Client: My target is a bacterial glutaredoxin domain-containing protein, possibly just one domain of it. Its sequence is: MTQPKQYIIYSTPTCGYCRLLKDWLTEQGVAFENVDVAMDPKRGQEMIQKTGQMGVPVSLITLADNREEIILGFDQRRIAALLGLPR

My starting binder is a nanobody: EVQLVESGGGLVRAGGSLRLSCAASLRSSSDRILIMGWFRQDPGKEREFVAAIFWSEGITSYPDSVKGRFTISKDNARNAVYLQMNNLKPEDTAVYYCAVSIFPSRGPLDELYWGQGTQVTVSS

Computed backbone of the complex, before any changes:
């Protein structure tokens, strides 16, 4: 596993794919910051400014080499490839 | 079903203005709009974010390419947003799509819904 410098998940409490993503990352031992964009519109603005996305979940991942990767939805295969996780 | 009805597109000369409108019809009284906004797409390209407004606090967001020229506003009673586009340039030519994000989410998928789009053409 390649540990990211930062992993931010933009989500809402009622989002099903957001729960699945967070559950899977927890199972893999990946630390992340959860941002509830319904309760924190300022962080929701941050999501849109940085990613151009209005839908959740959105992962904003800062890799060890400082590359930022933006992943829309629960794209398990792509996240696993970026972090060197098993499927 | 959530439906979005867009209007206001058309042909305008460079330097001109247009105002787009979009109204959302929600599935039920328990659905609430989280974010409503506009994207645009040229043929053969990806959709590009244009403007968004957070429904509860009215916080807006724009990319640098339109900041200062485009203004999004809302009408809570009509579940509608408007995009005032001023000082239009030929590069603003695109199909403009309204989008709405609904809270609370009711499924395993993203709760982002799209309109059918309205053409904006800016001539030199």
């Amino acid at each position: 596993m390649t540990q990211p410098k930062q992993y931010i998940i933009y989500s809402t409490p009622t989002c099903g794919y957001c729960r699945l993503l967070k559950d899977w990352l927890t199972e893999q031992g990946v630390a992340f910051e959860n941002v509830d964009v319904a309760m924190d519109p300022k962080r929701g603005q941050e999501m849109i400014q940085k990613t151009g996305q209005m839908g959740v979940p959105v992962s904003l991942i800062t890799l060890a080499d400082n590359r930022e990767e933006i992943i829309l939805g629960f794209d398990q295969r792509r996240i696993a490839a970026l972090l060197g996780l098993p499927r | 079903e959530v439906q979005l009805v867009e209007s206001g597109g058309g042909l305008v000369r460079a330097g001109g203005s247009l105002r787009l409108s979009c109204a959302a019809s929600l599935r039920s009284s328990s659905d609430r709009i989280l974010i409503m906004g506009w994207f645009r797409q040229d043929p053969g390209k990806e959709r590009e974010f244009v403007a968004a407004i957070f429904w509860s606090e009215g916080i807006t967001s724009y990319p640098d390419s339109v900041k200062g020229r485009f203004t999004i506003s809302k009408d809570n009673a009509r579940n509608a947003v408007y995009l005032q586009m001023n000082n239009l340039k030929p590069e603003d030519t695109a199909v403009y799509y309204c989008a709405v994000s609904i809270f609370p989410s009711r499924g395993p998928l993203d709760e982002l819904y799209w309109g059918q789009g309205t053409q904006v053409t800016v001539s030199s």

Where does it sit?

Consultant: On a site made of helices and loops. The nanobody reaches it with all three CDRs and part of its framework. Numbering runs sequentially along each chain, without an antibody scheme. All structures and binding outcomes here are computed predictions, not assay measurements.

Client: Take the start as the reference, meaning the best design so far. What about G37L+F103N?

Consultant: Binder G37 grazes target M54, while F103 in CDR3 rests against target T12, P13 and A38. Predicted binding is sharply reduced, with no reliable placement. Crowding at 37 or lost hydrophobic contact at 103 could be responsible.

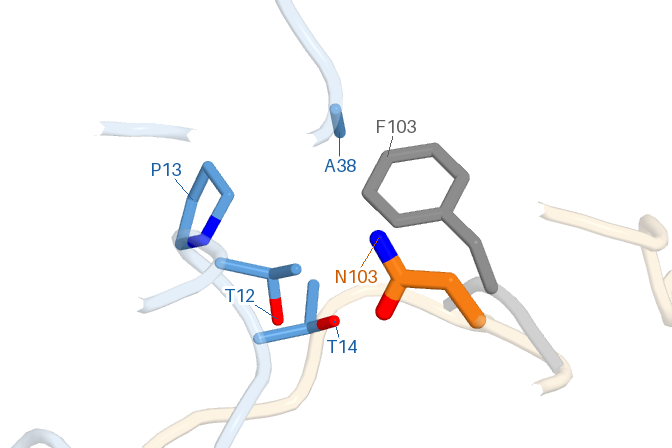
F103N overlaid on the reference pose near target T12, P13, T14 and A38, with the old side chain gray, the new orange and target residues blue. The close-ups each come from a single predicted structure, whose polar contacts are dashed; some don't hold up in repeat predictions, and the text doesn't count them.

Client: And S101L+F103V?

Consultant: Binder S101 brushes target M54, and F103 lies as before. This is a predicted gain and becomes the reference. L101 still only brushes M54, V103 meets target T14, and binder P108 leaves target Y17. A compact hydrophobe may suit 103, but neither replacement is isolated.

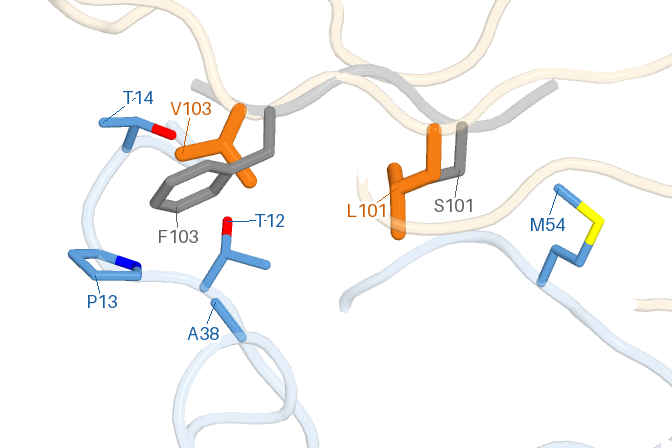
S101L+F103V with target T12, P13, T14, A38 and M54.

Client: What does G37A do?

Consultant: The binder's CDR1 glycine just reaches target M54. Predicted affinity is lower with alanine, although it presses against M54. Together with the leucine mutant, this suggests little room for a side chain.

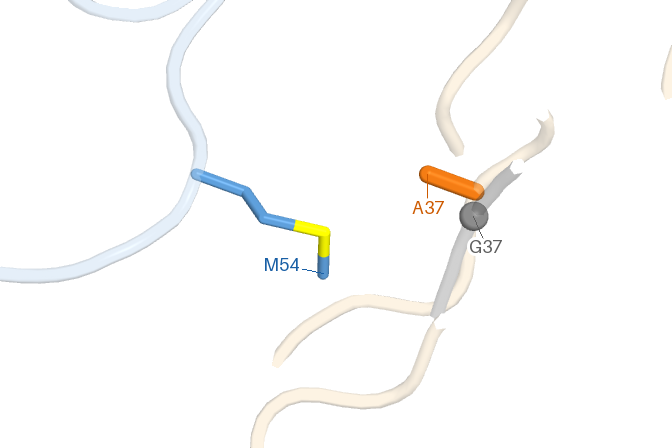
G37A beside target M54.

Client: How about E57T+S61H in CDR2?

Consultant: Binder E57 leans on target P41, and S61 skims target Q45, I48 and Q49. The pair is predicted to be very damaging, leaving the binding geometry uncertain. Histidine may crowd the helix or threonine fall short of P41; the two cannot be separated.

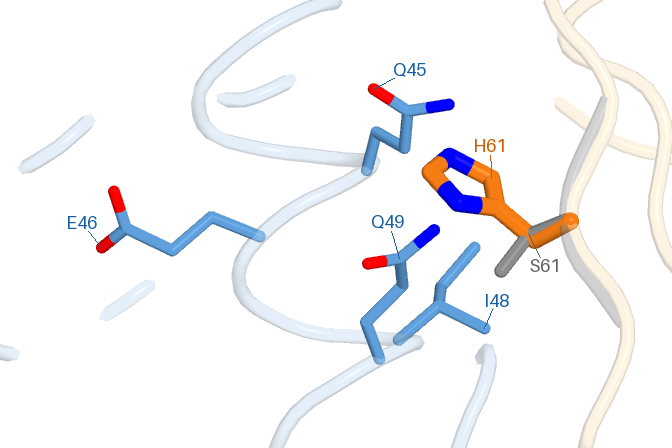
S61H overlaid on the reference pose near target Q45, E46, I48 and Q49.

Client: What happens with E111S?

Consultant: Binder E111, in CDR3, has no lasting contact with the target. Predicted binding is improved, so this mutant becomes the reference. Serine has no lasting contact either, so contacts don't explain it. Removing the charge might help indirectly.

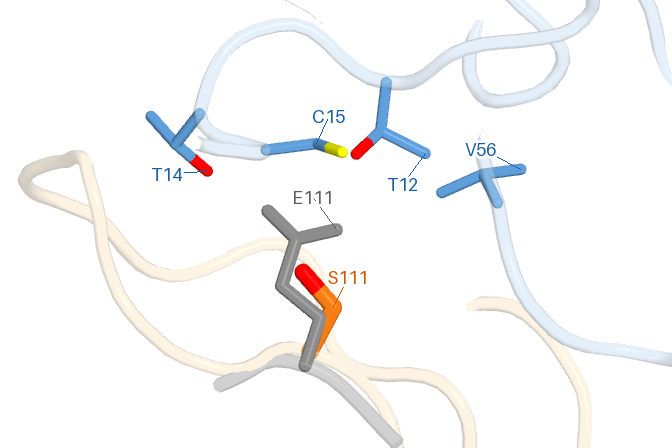
E111S with target T12, T14, C15 and V56.

Client: And A99T+L101D?

Consultant: Binder A99 sits against target M54, which L101 brushes. The result is a large predicted loss, with no dependable pose. Aspartate beside a hydrophobic methionine is plausibly costly, though threonine's added bulk could also matter.

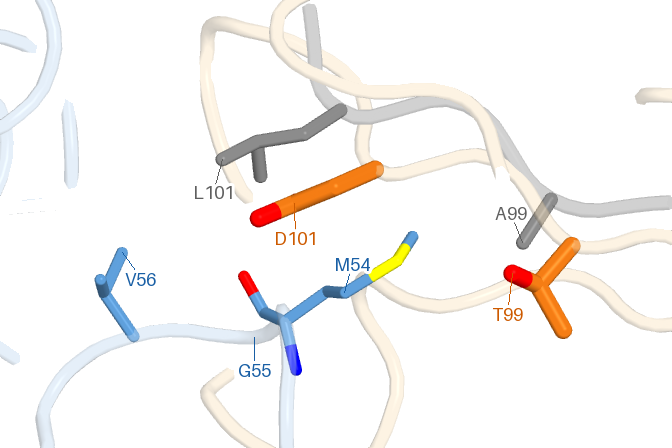
A99T+L101D with target M54, G55 and V56.

Client: What about I35A in CDR1?

Consultant: Binder I35 bridges target I48 and M54. The replacement is predicted to be harmful. Alanine only grazes M54, and binder L109 loses its backbone hydrogen bond to target T14, although L112 gains target G55. A methyl group probably underfills this hydrophobic spot.

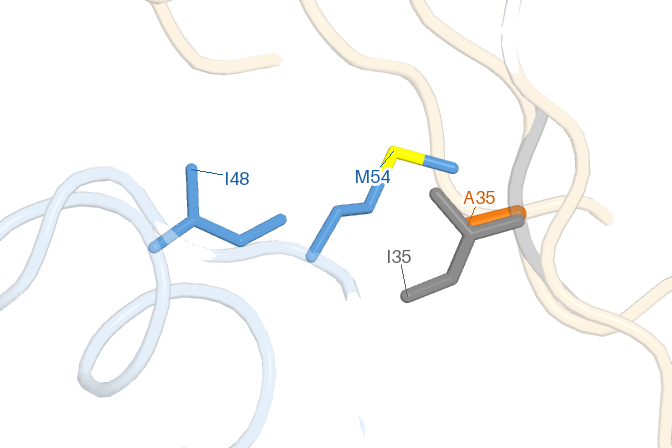
I35A with target I48 and M54.

Client: How does A52E fare?

Consultant: Binder A52, in CDR2, lightly touches target I48 and M54. Predicted affinity is far lower, and no trustworthy pose emerges. Glutamate likely pushes both bulk and charge into a tight, nonpolar space.

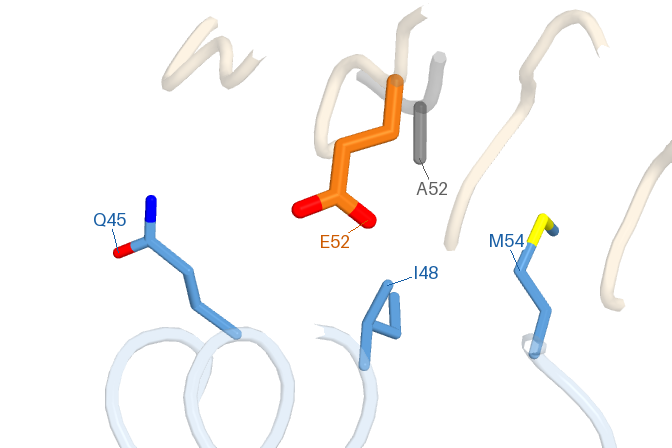
A52E with target Q45, I48 and M54.

Client: And L109F?

Consultant: Binder L109 hydrogen-bonds to target T14, backbone to backbone. Predicted binding is essentially unchanged, and the reference stays. F109 keeps no steady contact, so that bond seems dispensable.

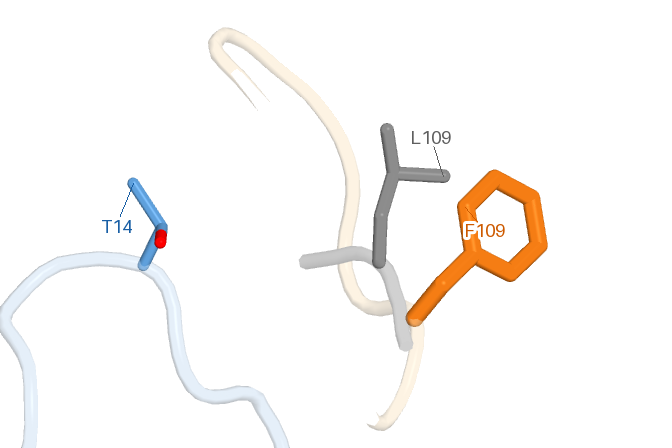
L109F near target T14.

Client: What does I35V do?

Consultant: Again, the binder's isoleucine spans target I48 and M54. Valine is predicted to be tolerated, without displacing the reference. It gives up I48 but stays against M54, which alanine only grazes, so covering M54 appears to matter more here.

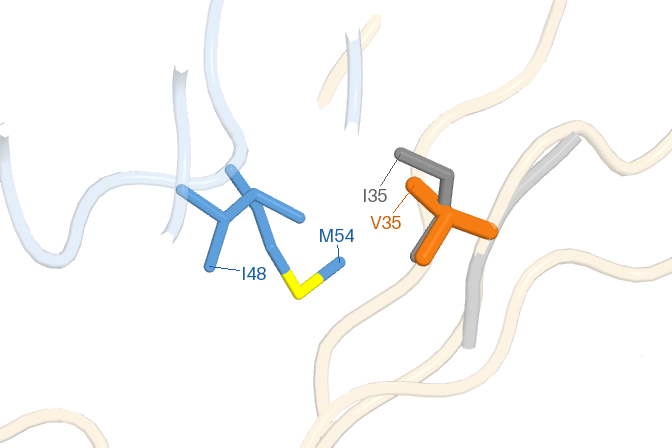
I35V with target I48 and M54.

Client: How about L34A+V103P?

Consultant: Binder L34 covers target V37 and A38, while V103 skims target P13, T14 and A38. Predicted binding is greatly reduced. P103 meets target T12 and T14, but A34 loses touch. Binder I35, I59 and L109 also lose contacts with target I48, Q45 and T14, respectively. Either lost hydrophobic cover or a stiffened CDR3 might unsettle the fit.

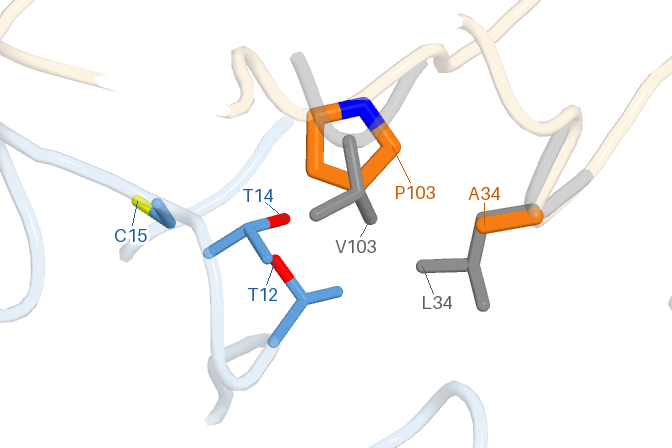
L34A+V103P with target T12, T14 and C15, the old binder overlaid on the new pose.

Client: And I59V+L101V?

Consultant: Binder I59 lies against target P41 and Q45, and L101 brushes target M54. This is a predicted loss. V59 keeps both partners, and binder V101 and A52 now press on M54 while L112 leaves it. These shifts offer no clear explanation.

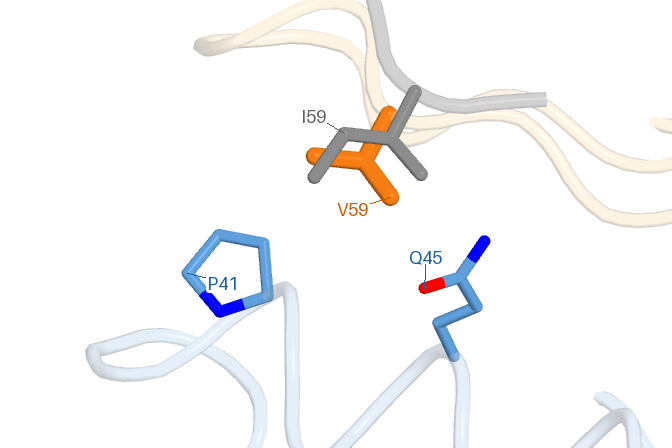
I59V with target P41 and Q45.

Client: What about F54M+G107N?

Consultant: The binder's F54 spreads over target P41, G44, Q45 and I48, while G107 grazes target T14. The pair is predicted to be harmless, and the reference stands. The new methionine retains P41 and G44, N107 meets T14, and binder A52 picks up I48. Binder L109 moves its backbone bond from T14 to target Y17 and contacts target G16. These gains may offset the lost ring.

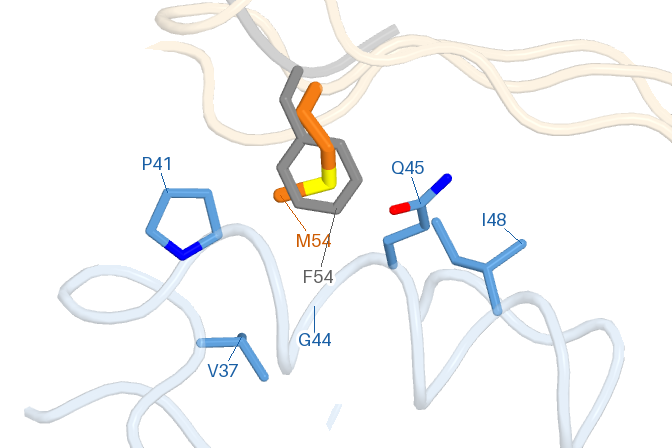
F54M with target V37, P41, G44, Q45 and I48.

Client: How does R32Q fare?

Consultant: Binder R32, in CDR1, just reaches target A38. Predicted affinity is about the same, so the replacement is not kept. Glutamine makes no steady contact, binder P108 regains target Y17, and L109 loses its bond to target T14. Position 32 looks peripheral.

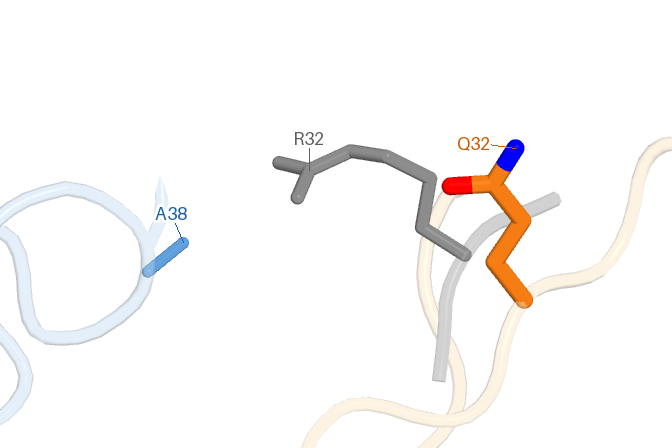
R32Q near target A38.

Client: And E57D+A99G?

Consultant: Binder E57 rests on target P41, and A99 on target M54. Predicted binding is reduced. Both shorter residues only graze their partners, binder L112 leaves M54, and L109 loses its bond to target T14. Looser packing is a likely cause, though neither replacement can be singled out.

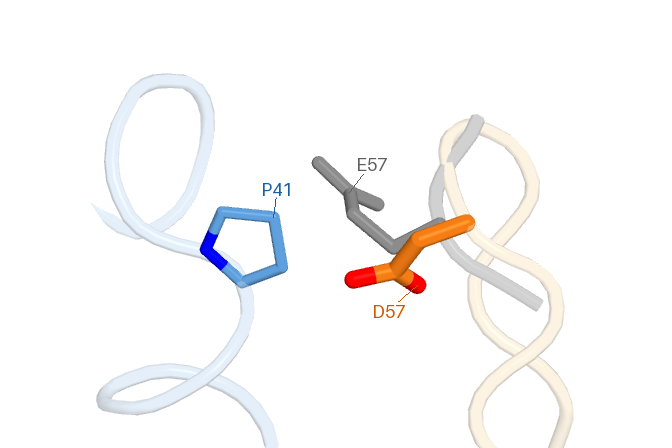
E57D near target P41.

Client: What happens with P104G+P108A?

Consultant: Both binder prolines skim target T14, and P108 also skims target G16. The pair is predicted to be advantageous and becomes the reference. G104 hydrogen-bonds to T14 through its backbone, and A108 bonds to G16, backbone to backbone. Binder L109 trades its T14 bond for packing against target G16 and Y17, and L112 gains target G55. Removing prolines frees backbone NH groups and loosens CDR3, which may let it fit this edge of the site.

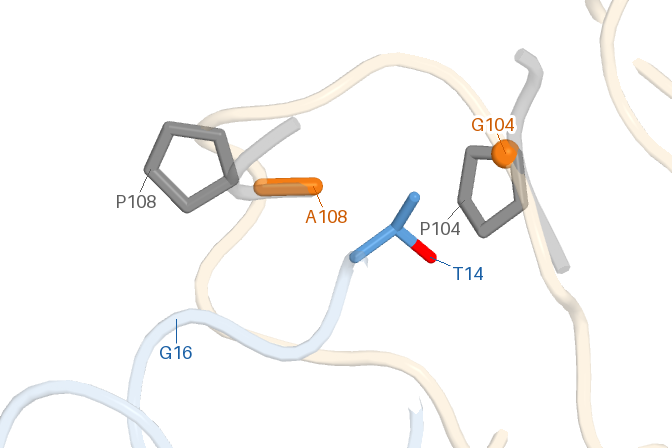
P104G+P108A with target T14 and G16.

Client: How about A52W?

Consultant: The binder's alanine lightly touches target I48 and M54. Tryptophan is predicted to be severely harmful, with no credible placement. Since glutamate fares similarly, lack of space is the simplest shared explanation.

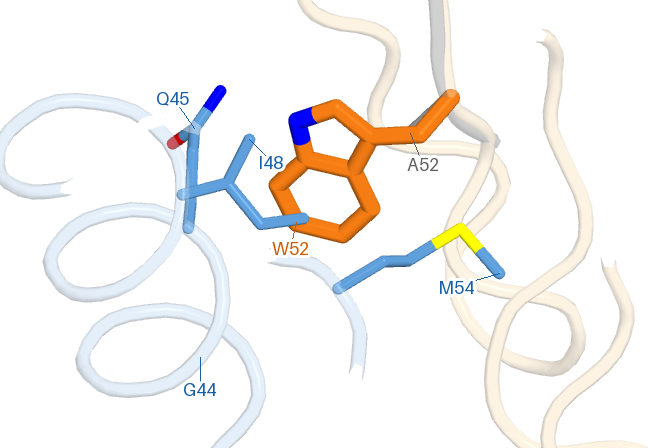
A52W overlaid on the reference pose near target G44, Q45, I48 and M54.

Client: And F54R?

Consultant: Binder F54 covers target P41, G44, Q45 and I48. Arginine brings a steep predicted loss, and the pose becomes uncertain. Methionine is tolerated alongside G107N, so this helical face probably prefers a nonpolar side chain to a charged one.

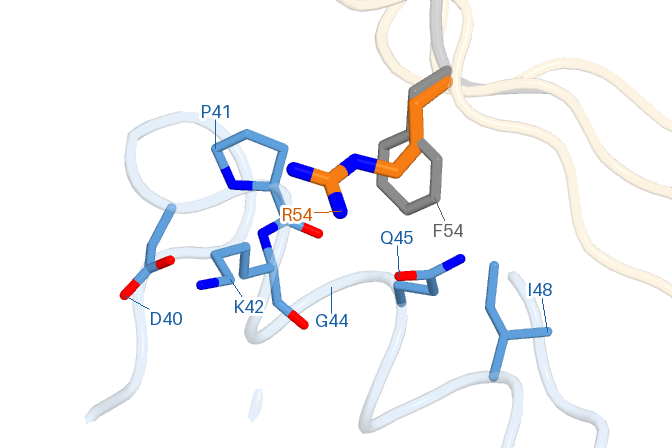
F54R overlaid on the reference pose near target D40, P41, K42, G44, Q45 and I48.

Client: Which design is best overall?

Consultant: The one carrying S101L+F103V+P104G+P108A+E111S, all in CDR3. Its predicted binding is much improved over the start, with moderate confidence in the modelled interface. Its sequence is: EVQLVESGGGLVRAGGSLRLSCAASLRSSSDRILIMGWFRQDPGKEREFVAAIFWSEGITSYPDSVKGRFTISKDNARNAVYLQMNNLKPEDTAVYYCAVLIVGSRGALDSLYWGQGTQVTVSS

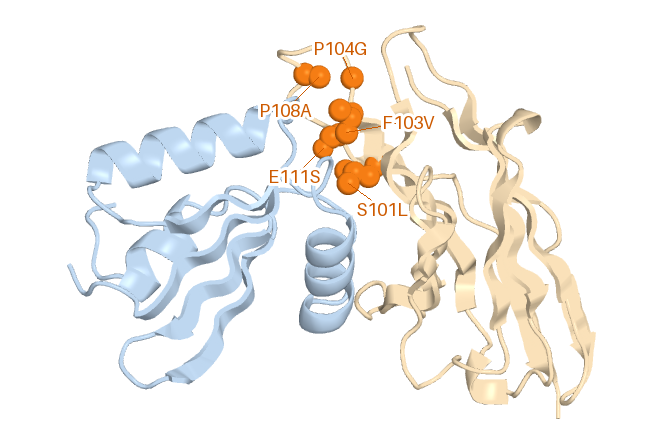
The final complex, with the target pale blue, the binder pale orange and side chains differing from the start as orange spheres.

Client: So what does this target want from a binder?

Consultant: The predictions favor close hydrophobic cover of target I48 and M54, supplied by binder I35, A99 and the untested framework residues F39 and F49. Position 35 accepts valine, but alanine seems too small. Nearby, they favor keeping binder G37 and A52 small.

On the target helix around P41 and Q45, they favor a large nonpolar residue at binder 54, flanked by E57 and I59, with T60's backbone bonding to Q45. Binder L34 covers target V37 and A38.

Along target T12 to Y17, they favor a CDR3 with V103 and backbone hydrogen bonds from G104 and A108, together with L101 and S111, although only S111 is tested alone. They argue against bulk at binder 37 or 52, arginine at 54 and, less certainly, an acidic side chain beside target M54.